Scientist: The target is the curli assembly protein CsgC from Alcaligenaceae, with this sequence: MNVDADIQVWLETVAGTQPSVIVPYVQSAGGGPLHYEIQAVREGPQGRAVIRQGSNVTLAAGKPTALSNMAISRNSGETCDIVIFITGKEGSLPESGRSYQFPCPD
The starting binder, a 70-residue minibinder, is: MHVEIEYDFEDFDKESEEARRFVDEVEAQLEAADSFTVIVPPAKARLIRRLMEAINAADGPYIPWTIKER

Predicted structure:
């Protein structure tokens, strides 16, 4: 893990949900406020969907924090990716924000 | 939290499958959303409006929504 970046991001899925419910988690040793944006894009023969959501959250130091959940369905033959953009307002990320890419679960 | 959904069909003949997916995805999001914006081609706007109206007619709290045509 990069010592200069104290933010960890991962996805968990909620078992048994239809469509699949995804819960992004963020953890930071220092905590503090951040802004996030989650974008899911699925695309297949019939068309595509883009789901975007975002909010501000204040992280407790050293504890995982659940971000807003997202629901998305995927048929076979479709591409489906999730990108989480994180920008700090104060002191979390001094540069432009970071992005974290995940495949949609299935 | 505000949710935006951009939904673009390439083939209108399969509208019922895509409509079902739209409804399922929106209903799963209702727990966390404060409001929705749905962005669709003009040809699909009437269908999406009817679907959003049906979703919000269900017994539960009203969630504000708007439609934008691209």
């Amino acid at each position: 893990m990069n010592v200069d970046a104290d933010i960890q991001v991962w996805l968990e899925t909620v078992a048994g949900t239809q469509p699949s419910v995804i819960v992004p988690y963020v953890q930071s040793a220092g905590g503090g406020p951040l802004h996030y944006e989650i974008q899911a894009v699925r695309e297949g023969p019939q068309g595509r969907a883009v789901i975007r959501q975002g909010s501000n959250v204040t992280l407790a130091a050293g504890k995982p924090t659940a971000l807003s959940n997202m629901a998305i369905s995927r048929n076979s033959g479709e591409t489906c990716d999730i990108v989480i953009f994180i920008t700090g307002k104060e002191g979390s990320l001094p540069e432009s924000g970071r992005s974290y890419q995940f495949p949609c679960p299935d | 939290m505000h949710v935006e959904i951009e939904y673009d069909f390439e083939d209108f003949d399969k509208e019922s499958e895509e409509a079902r997916r739209f409804v399922d995805e929106v209903e799963a999001q209702l727990e966390a959303a404060d409001s929705f914006t749905v962005i669709v081609p003009p040809a699909k706007a009437r269908l999406i409006r009817r679907l959003m109206e049906a979703i919000n007619a269900a017994d539960g709290p009203y969630i504000p929504w708007t439609i934008k045509e691209r």
Every structure and every verdict on binding here comes from computation, not from an experiment.

Scientist: The first candidate changes the binder's first strand: Y7L. What is your best estimate: does it strengthen, weaken or preserve binding to the target?

Colleague: It strengthens binding, by the prediction, so Y7L joins the baseline. Tyr7 rests against the target's Ala49, a small residue on a strand, and Leu7 keeps that contact. Leucine is smaller and has no ring or hydroxyl, which may suit the spot better. In the helix, Glu25 loses its hydrogen bonds to Ser73 in this model, so the gain doesn't come from more polar contacts.

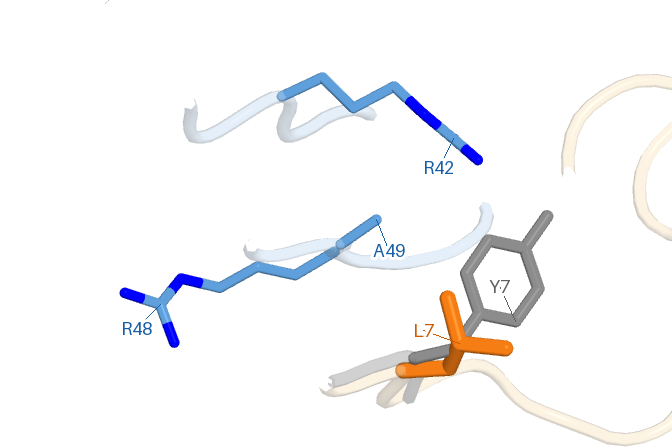
Y7L in close-up, with the old side chain in gray, the new one in orange and the target's Arg42, Arg48 and Ala49 in blue. Throughout, dashed lines are the polar contacts of just the one model drawn; a bond that most other predictions lack is treated as absent in the text.

Scientist: Next is the loop after that strand. True or false: relative to the baseline, E10P favors binding to the target.

Colleague: True, as modelled, and E10P is carried forward with Y7L. Residue 10 itself changes little: glutamate and proline both make only a faint contact with the target's Gln46. The difference is next door, where the binder's Phe9 now lies against Gln46, Gly47 and Arg48. Proline stiffens a chain, so it may help hold the loop where Phe9 can reach them.

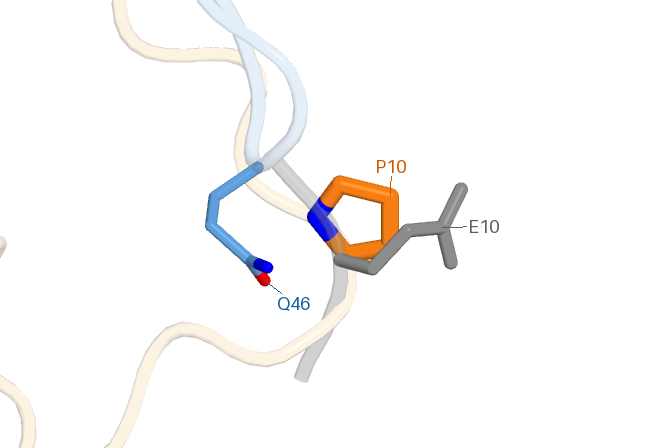
E10P in close-up, with the target's Gln46.

Scientist: Now the binder's helix. Would the Q29M variant hurt its grip on the target?

Colleague: No, the predicted binding holds steady, and the baseline stays as it is. Gln29 hydrogen-bonds to the target's Gln53 and to the backbone of Asn69, and touches Met70 and Ala71. Met29 gives up both hydrogen bonds but keeps Met70 and Ala71 and adds Ile51. Greasy contact probably makes up for the lost polar contact.

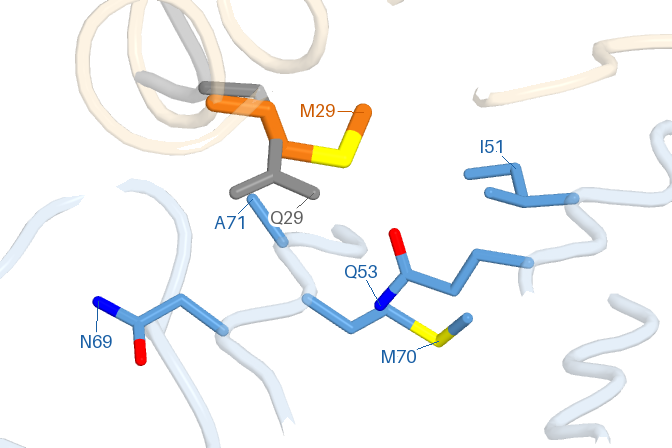
Q29M in close-up, with the target's Ile51, Gln53, Asn69, Met70 and Ala71.

Scientist: Would R21L, also on the helix, disrupt binding to the target?

Colleague: Yes, binding is predicted to be weaker, so Arg21 stays. Arg21 forms a salt bridge with the target's Glu78 and hydrogen-bonds to Ser73, through both its side chain and its backbone. Leu21 still lies against Arg42, Ser73, Arg74 and Asn75, but it can do neither of those things. Removing Arg21 also removes a positive charge sitting near the target's Arg42, yet that relief doesn't appear to cover the loss.

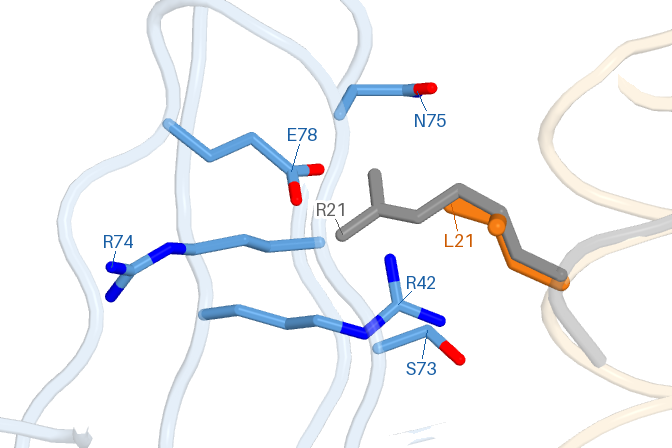
R21L in close-up, with the target's Arg42, Ser73, Arg74, Asn75 and Glu78.

Scientist: Back to the first strand. How does L7F change binding to the target?

Colleague: It erodes it, by the prediction, and Leu7 stays in the baseline. Phe7 touches Ala49 just as Leu7 does, so the listed contacts don't explain the drop. Phenylalanine is bulkier and flat, and a ring may simply fit less well here, which would agree with the gain from removing Tyr7.

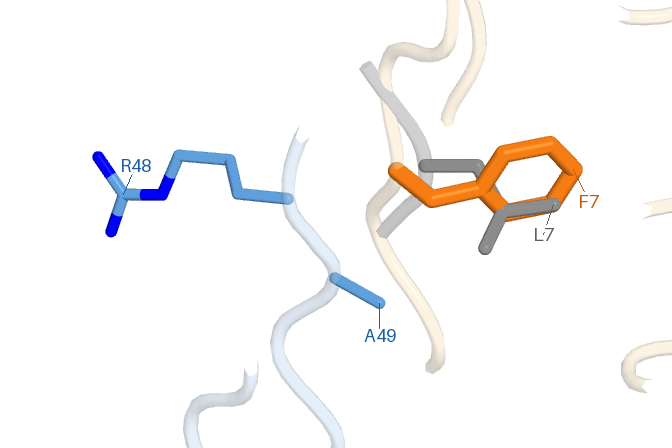
L7F in close-up, with the target's Arg48 and Ala49.

Scientist: A32Q sits in the loop after the helix. Does it strengthen, weaken or preserve binding, in your best estimate?

Colleague: It preserves it, by this estimate, and the baseline is unchanged. Ala32 has no steady contact with the target. Gln32 reaches Ser68 and hydrogen-bonds to Asn69, both side chain and backbone. Meanwhile Glu25 loses its contact with Pro19, and Gln29 loses Met70 and Ala71. The gains and losses may cancel.

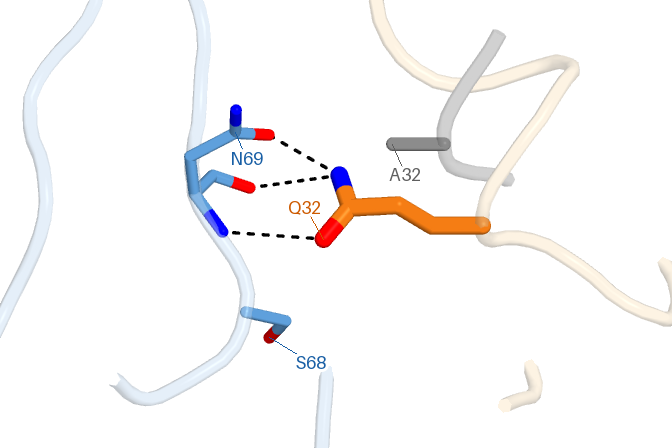
A32Q in close-up, with the target's Ser68 and Asn69.

Scientist: The next candidate makes two replacements on the helix, E17V and E25K. True or false: together they favor binding to the target.

Colleague: False; the pair is predicted to weaken binding severely, and neither is kept. In the baseline, Glu17 hydrogen-bonds to Asn75. Glu25 does much more: a salt bridge with Arg42, hydrogen bonds to Ser73, and contact with Pro19 and Ile72. The model can't place this variant reliably on the target, so there are no new contacts to read. Lysine would bring a positive charge towards Arg42, a likely problem, but this candidate alone can't separate the two replacements.

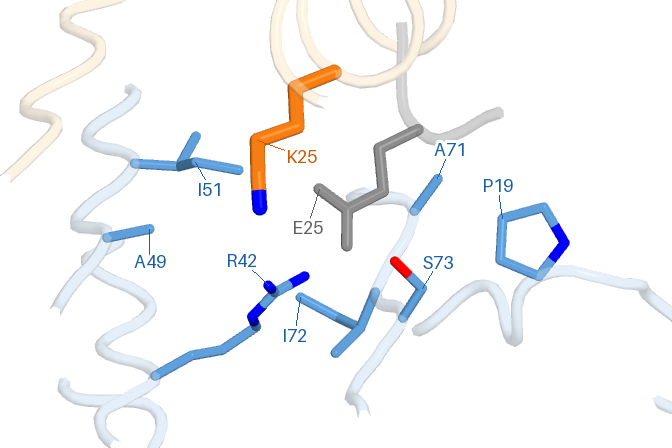
E25K in close-up, with the target's Pro19, Arg42, Ala49, Ile51, Ala71, Ile72 and Ser73.

Scientist: Would T66V, on the binder's third strand, hurt the grip on the target?

Colleague: No, binding is expected to hold steady, and the baseline stands. Neither Thr66 nor Val66 has a steady contact with the target. With the position away from the interface, a change from a polar side chain to a greasy one of similar size has little to act on there.

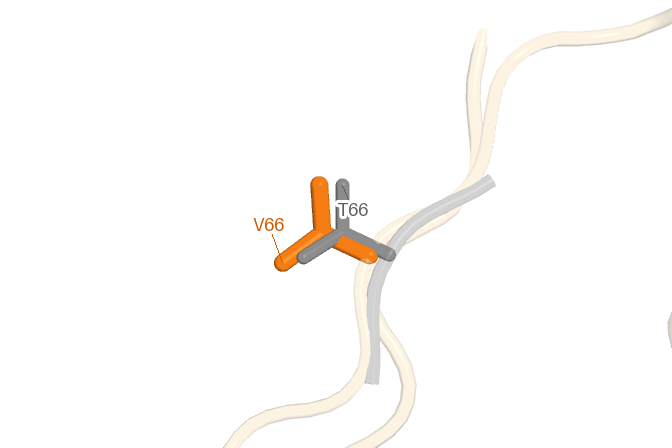
T66V in close-up, with no target residue near enough to be drawn.

Scientist: Would Q29A disrupt binding to the target?

Colleague: No, the predicted binding looks undisturbed, though the baseline keeps Gln29. Alanine is too short to replace the glutamine's contacts and keeps only a faint touch on Gln53. Elsewhere, Met1 reaches Ser55 and the backbone of His2 pairs with that of Gly54. Those small shifts may compensate, and the position looks tolerant.

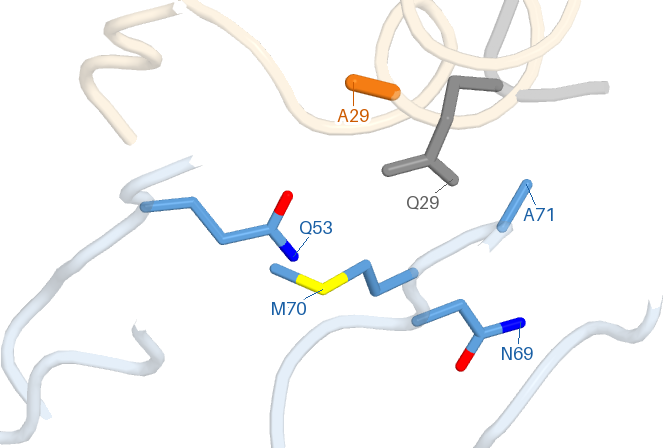
Q29A in close-up, with the target's Gln53, Asn69, Met70 and Ala71.

Scientist: Another pair: E6V on the first strand and Q29H on the helix. How do they change binding to the target?

Colleague: They leave it about as it is, by the prediction, and neither is adopted. Glu6 has a salt bridge with Arg52, which Val6 can't make, but the backbone hydrogen bond between residue 6 and Val50 survives. His29 still hydrogen-bonds to Gln53 and touches Met70 and Ala71, while its bond to the backbone of Asn69 gives way to one with the backbone of Ala71. The strand pairing may matter more than the side chain at position 6.

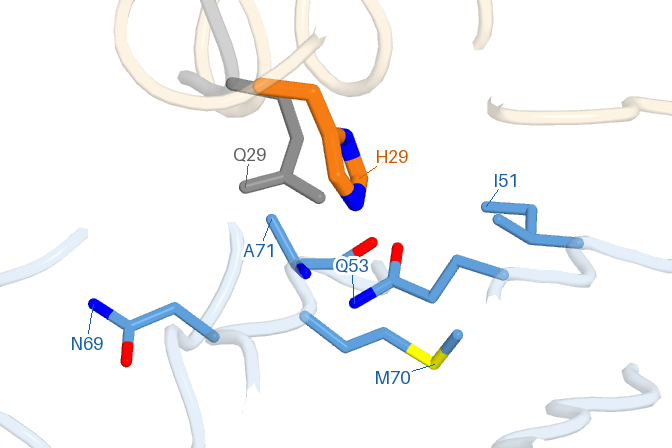
Q29H in close-up, with the target's Ile51, Gln53, Asn69, Met70 and Ala71.

Scientist: E6A tests position 6 alone. Does it strengthen, weaken or preserve binding, in your best estimate?

Colleague: It preserves it, by this estimate, and Glu6 stays in the baseline. Ala6 loses the salt bridge with Arg52 but keeps the backbone hydrogen bond with Val50. That fits the previous candidate: this salt bridge, at the strand's edge of the interface, seems to add little.

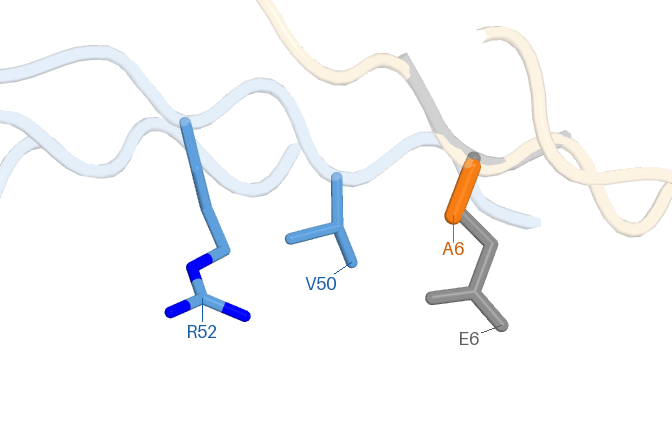
E6A in close-up, with the target's Val50 and Arg52.

Scientist: The next candidate combines L7Y on the first strand with E31L in the loop after the helix. True or false: it favors binding to the target.

Colleague: False; it is predicted to disfavor binding, and the baseline keeps Leu7 and Glu31. Tyr7 keeps Ala49 and gains a hydrogen bond to Arg42. Residue 31 has no steady target contact before or after. On the helix, Arg21 loses Asn75 and Ala28 loses Pro19. An aromatic ring at position 7 is the likelier culprit, but the pair doesn't prove it.

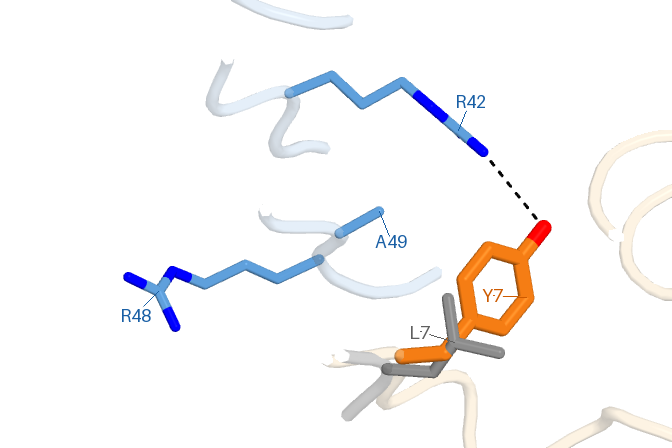
L7Y in close-up, with the target's Arg42, Arg48 and Ala49.

Scientist: Now V3I on the first strand, together with A32Q again. Would this variant hurt the binder's grip on the target?

Colleague: No, it is predicted to improve it, and both replacements enter the baseline. Ile3, like Val3, only grazes Ile51, Arg52 and Gln53. Gln32 hydrogen-bonds to the side chain and backbone of Asn69, where Ala32 had no steady contact. A32Q alone made no clear difference earlier, and V3I hasn't been tried alone, so the credit belongs to the pair. Isoleucine's extra bulk may help slightly.

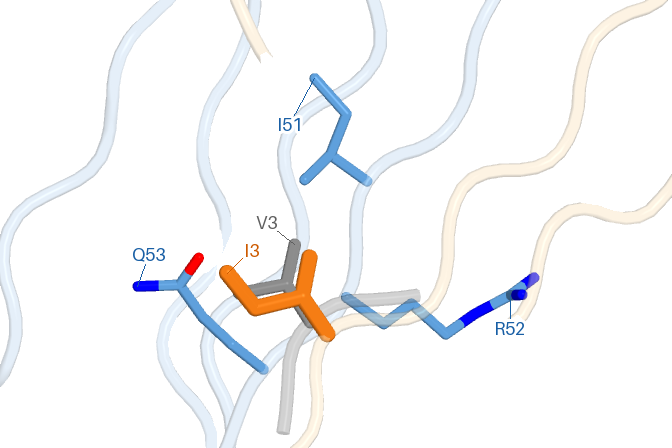
V3I in close-up, with the target's Ile51, Arg52 and Gln53.

Scientist: Would D24Q, on the helix, disrupt binding to the target?

Colleague: Yes, binding is predicted to weaken, so Asp24 stays. Both Asp24 and Gln24 touch Pro19, and the only other listed change is that Arg21 loses some contact with Ser73. That hardly explains the result. Glutamine lacks aspartate's negative charge, which may matter, but no contact shows how.

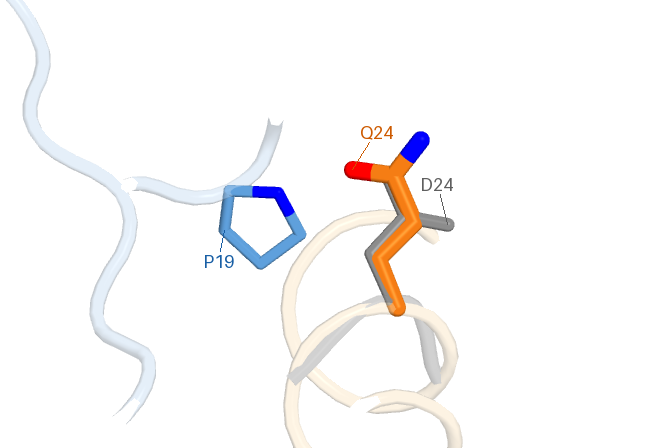
D24Q in close-up, with the target's Pro19.

Scientist: How does E17L change binding to the target?

Colleague: It leaves it as is, by the prediction, and Glu17 remains. The hydrogen bond to Asn75, a loop residue, shrinks to a faint touch from Leu17, and Arg21 also loses its contact with Asn75. That polar link is probably worth little by itself.

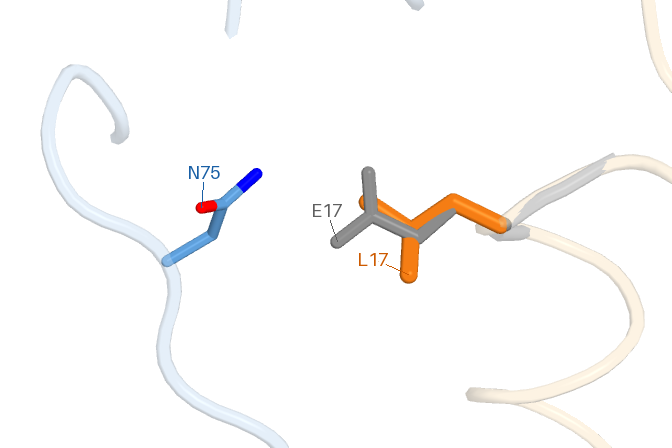
E17L in close-up, with the target's Asn75.

Scientist: Two replacements next: M1S at the start of the first strand and P10Y in the loop after it. Do they strengthen, weaken or preserve binding, in your best estimate?

Colleague: They weaken it, by this estimate, and the baseline keeps Met1 and Pro10. Met1 lies against Gln53 and Ser68, while the small, polar Ser1 only grazes Gly54 and Ser68. Tyr10 gains contact with Gln46 and Gly47, but Phe9 loses both of them and Arg48. Less greasy surface at both places may be the cost, though the two can't be separated.

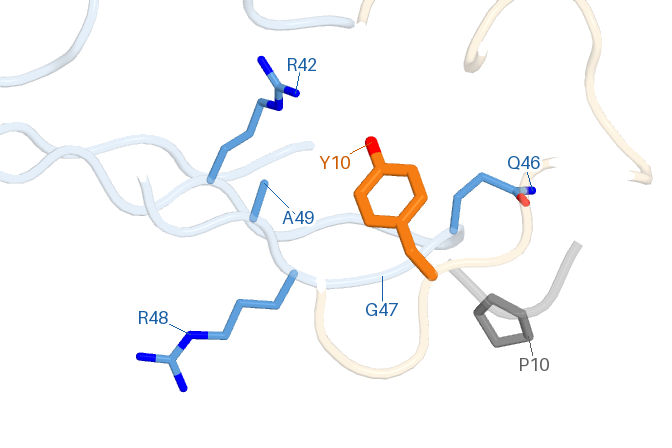
P10Y in close-up, with the old binder laid onto the new pose and the target's Arg42, Gln46, Gly47, Arg48 and Ala49.

Scientist: True or false: L7Y on the strand, combined with E25K on the helix, favors binding to the target.

Colleague: False; the prediction is a large loss, and the baseline is unchanged. Tyr7 still touches Ala49. Lys25 gives up the salt bridge with Arg42, the hydrogen bond to the backbone of Ser73 and the contacts with Pro19 and Ile72, and puts its positive charge near Arg42's. Charge repulsion is a likely reason. Both candidates with E25K fall badly, each with a different partner.

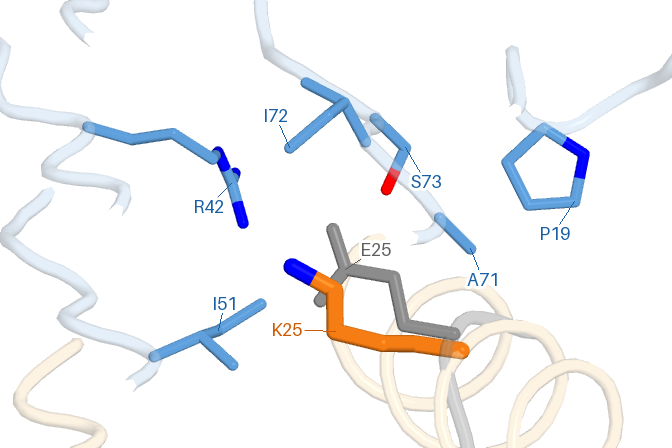
E25K in close-up, with the target's Pro19, Arg42, Ile51, Ala71, Ile72 and Ser73.

Scientist: And L7Y by itself: would it hurt the binder's grip on the target?

Colleague: Yes, it is predicted to weaken binding, and Leu7 stays. Tyr7 keeps Ala49 and adds both contact and a hydrogen bond with Arg42, yet Glu25 loses Pro19 and Gln29 loses Ala71. The ring's bulk may cost more than the new bond returns.

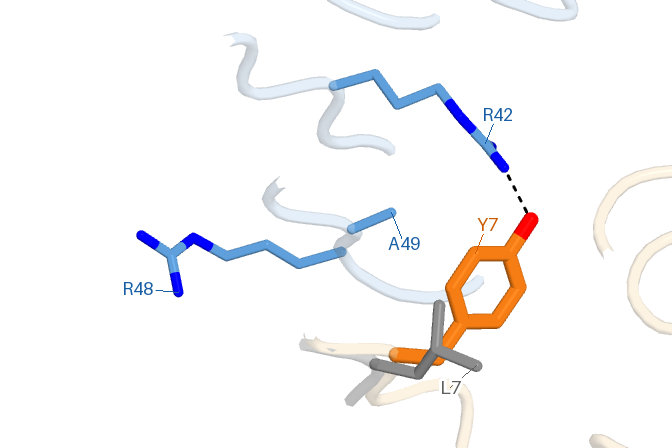
L7Y in close-up, with the target's Arg42, Arg48 and Ala49.

Scientist: Which design comes out best overall?

Colleague: The one carrying Y7L, E10P, V3I and A32Q, predicted to bind far better than the start: MHIEIELDFPDFDKESEEARRFVDEVEAQLEQADSFTVIVPPAKARLIRRLMEAINAADGPYIPWTIKER

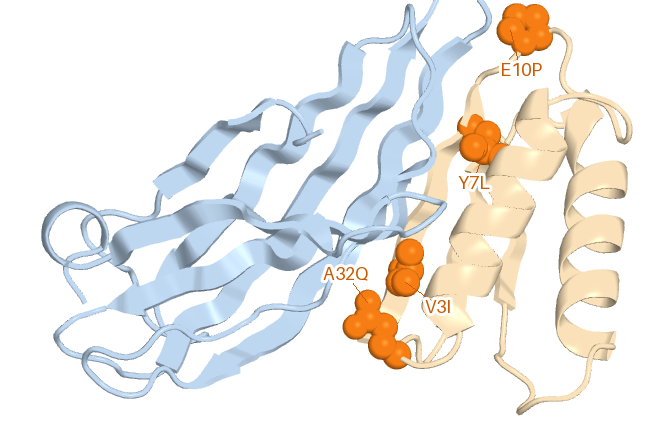
The whole final complex, with the target in pale blue, the binder in pale orange and the side chains that differ from the start as orange spheres.

Scientist: So what does this target want from a binder?

Colleague: The predictions favor a strand paired with the target's edge, backbone to backbone, through residues 4, 6 and 8 against Arg52, Val50 and Arg48. With that pairing kept, the side chain at 6 can vary. Position 7 wants leucine over Ala49; tyrosine and phenylalanine both do worse there.

Scientist: And the helix?

Colleague: It wants charges matched to the target's. Glu25 faces Arg42, and lysine there is best avoided, though it was only tried alongside other replacements. Arg21 earns its place through Glu78 and Ser73, and leucine is a poor substitute. Asp24 is better kept than changed to glutamine, for reasons the contacts leave open. Positions 17 and 29 are forgiving: leucine is tolerated at 17, and methionine or alanine at 29.

Scientist: What about the loops and the strand's start?

Colleague: Proline at 10 is favored over glutamate, with Phe9 covering Gln46 to Arg48. Isoleucine at 3 with glutamine at 32 helps as a pair. Swapping Met1 for serine and Pro10 for tyrosine together is unfavorable, and which one does the harm remains open. The broader caution is that an added hydrogen bond is no guarantee: Tyr7 gains one with Arg42 and is still predicted to bind less well.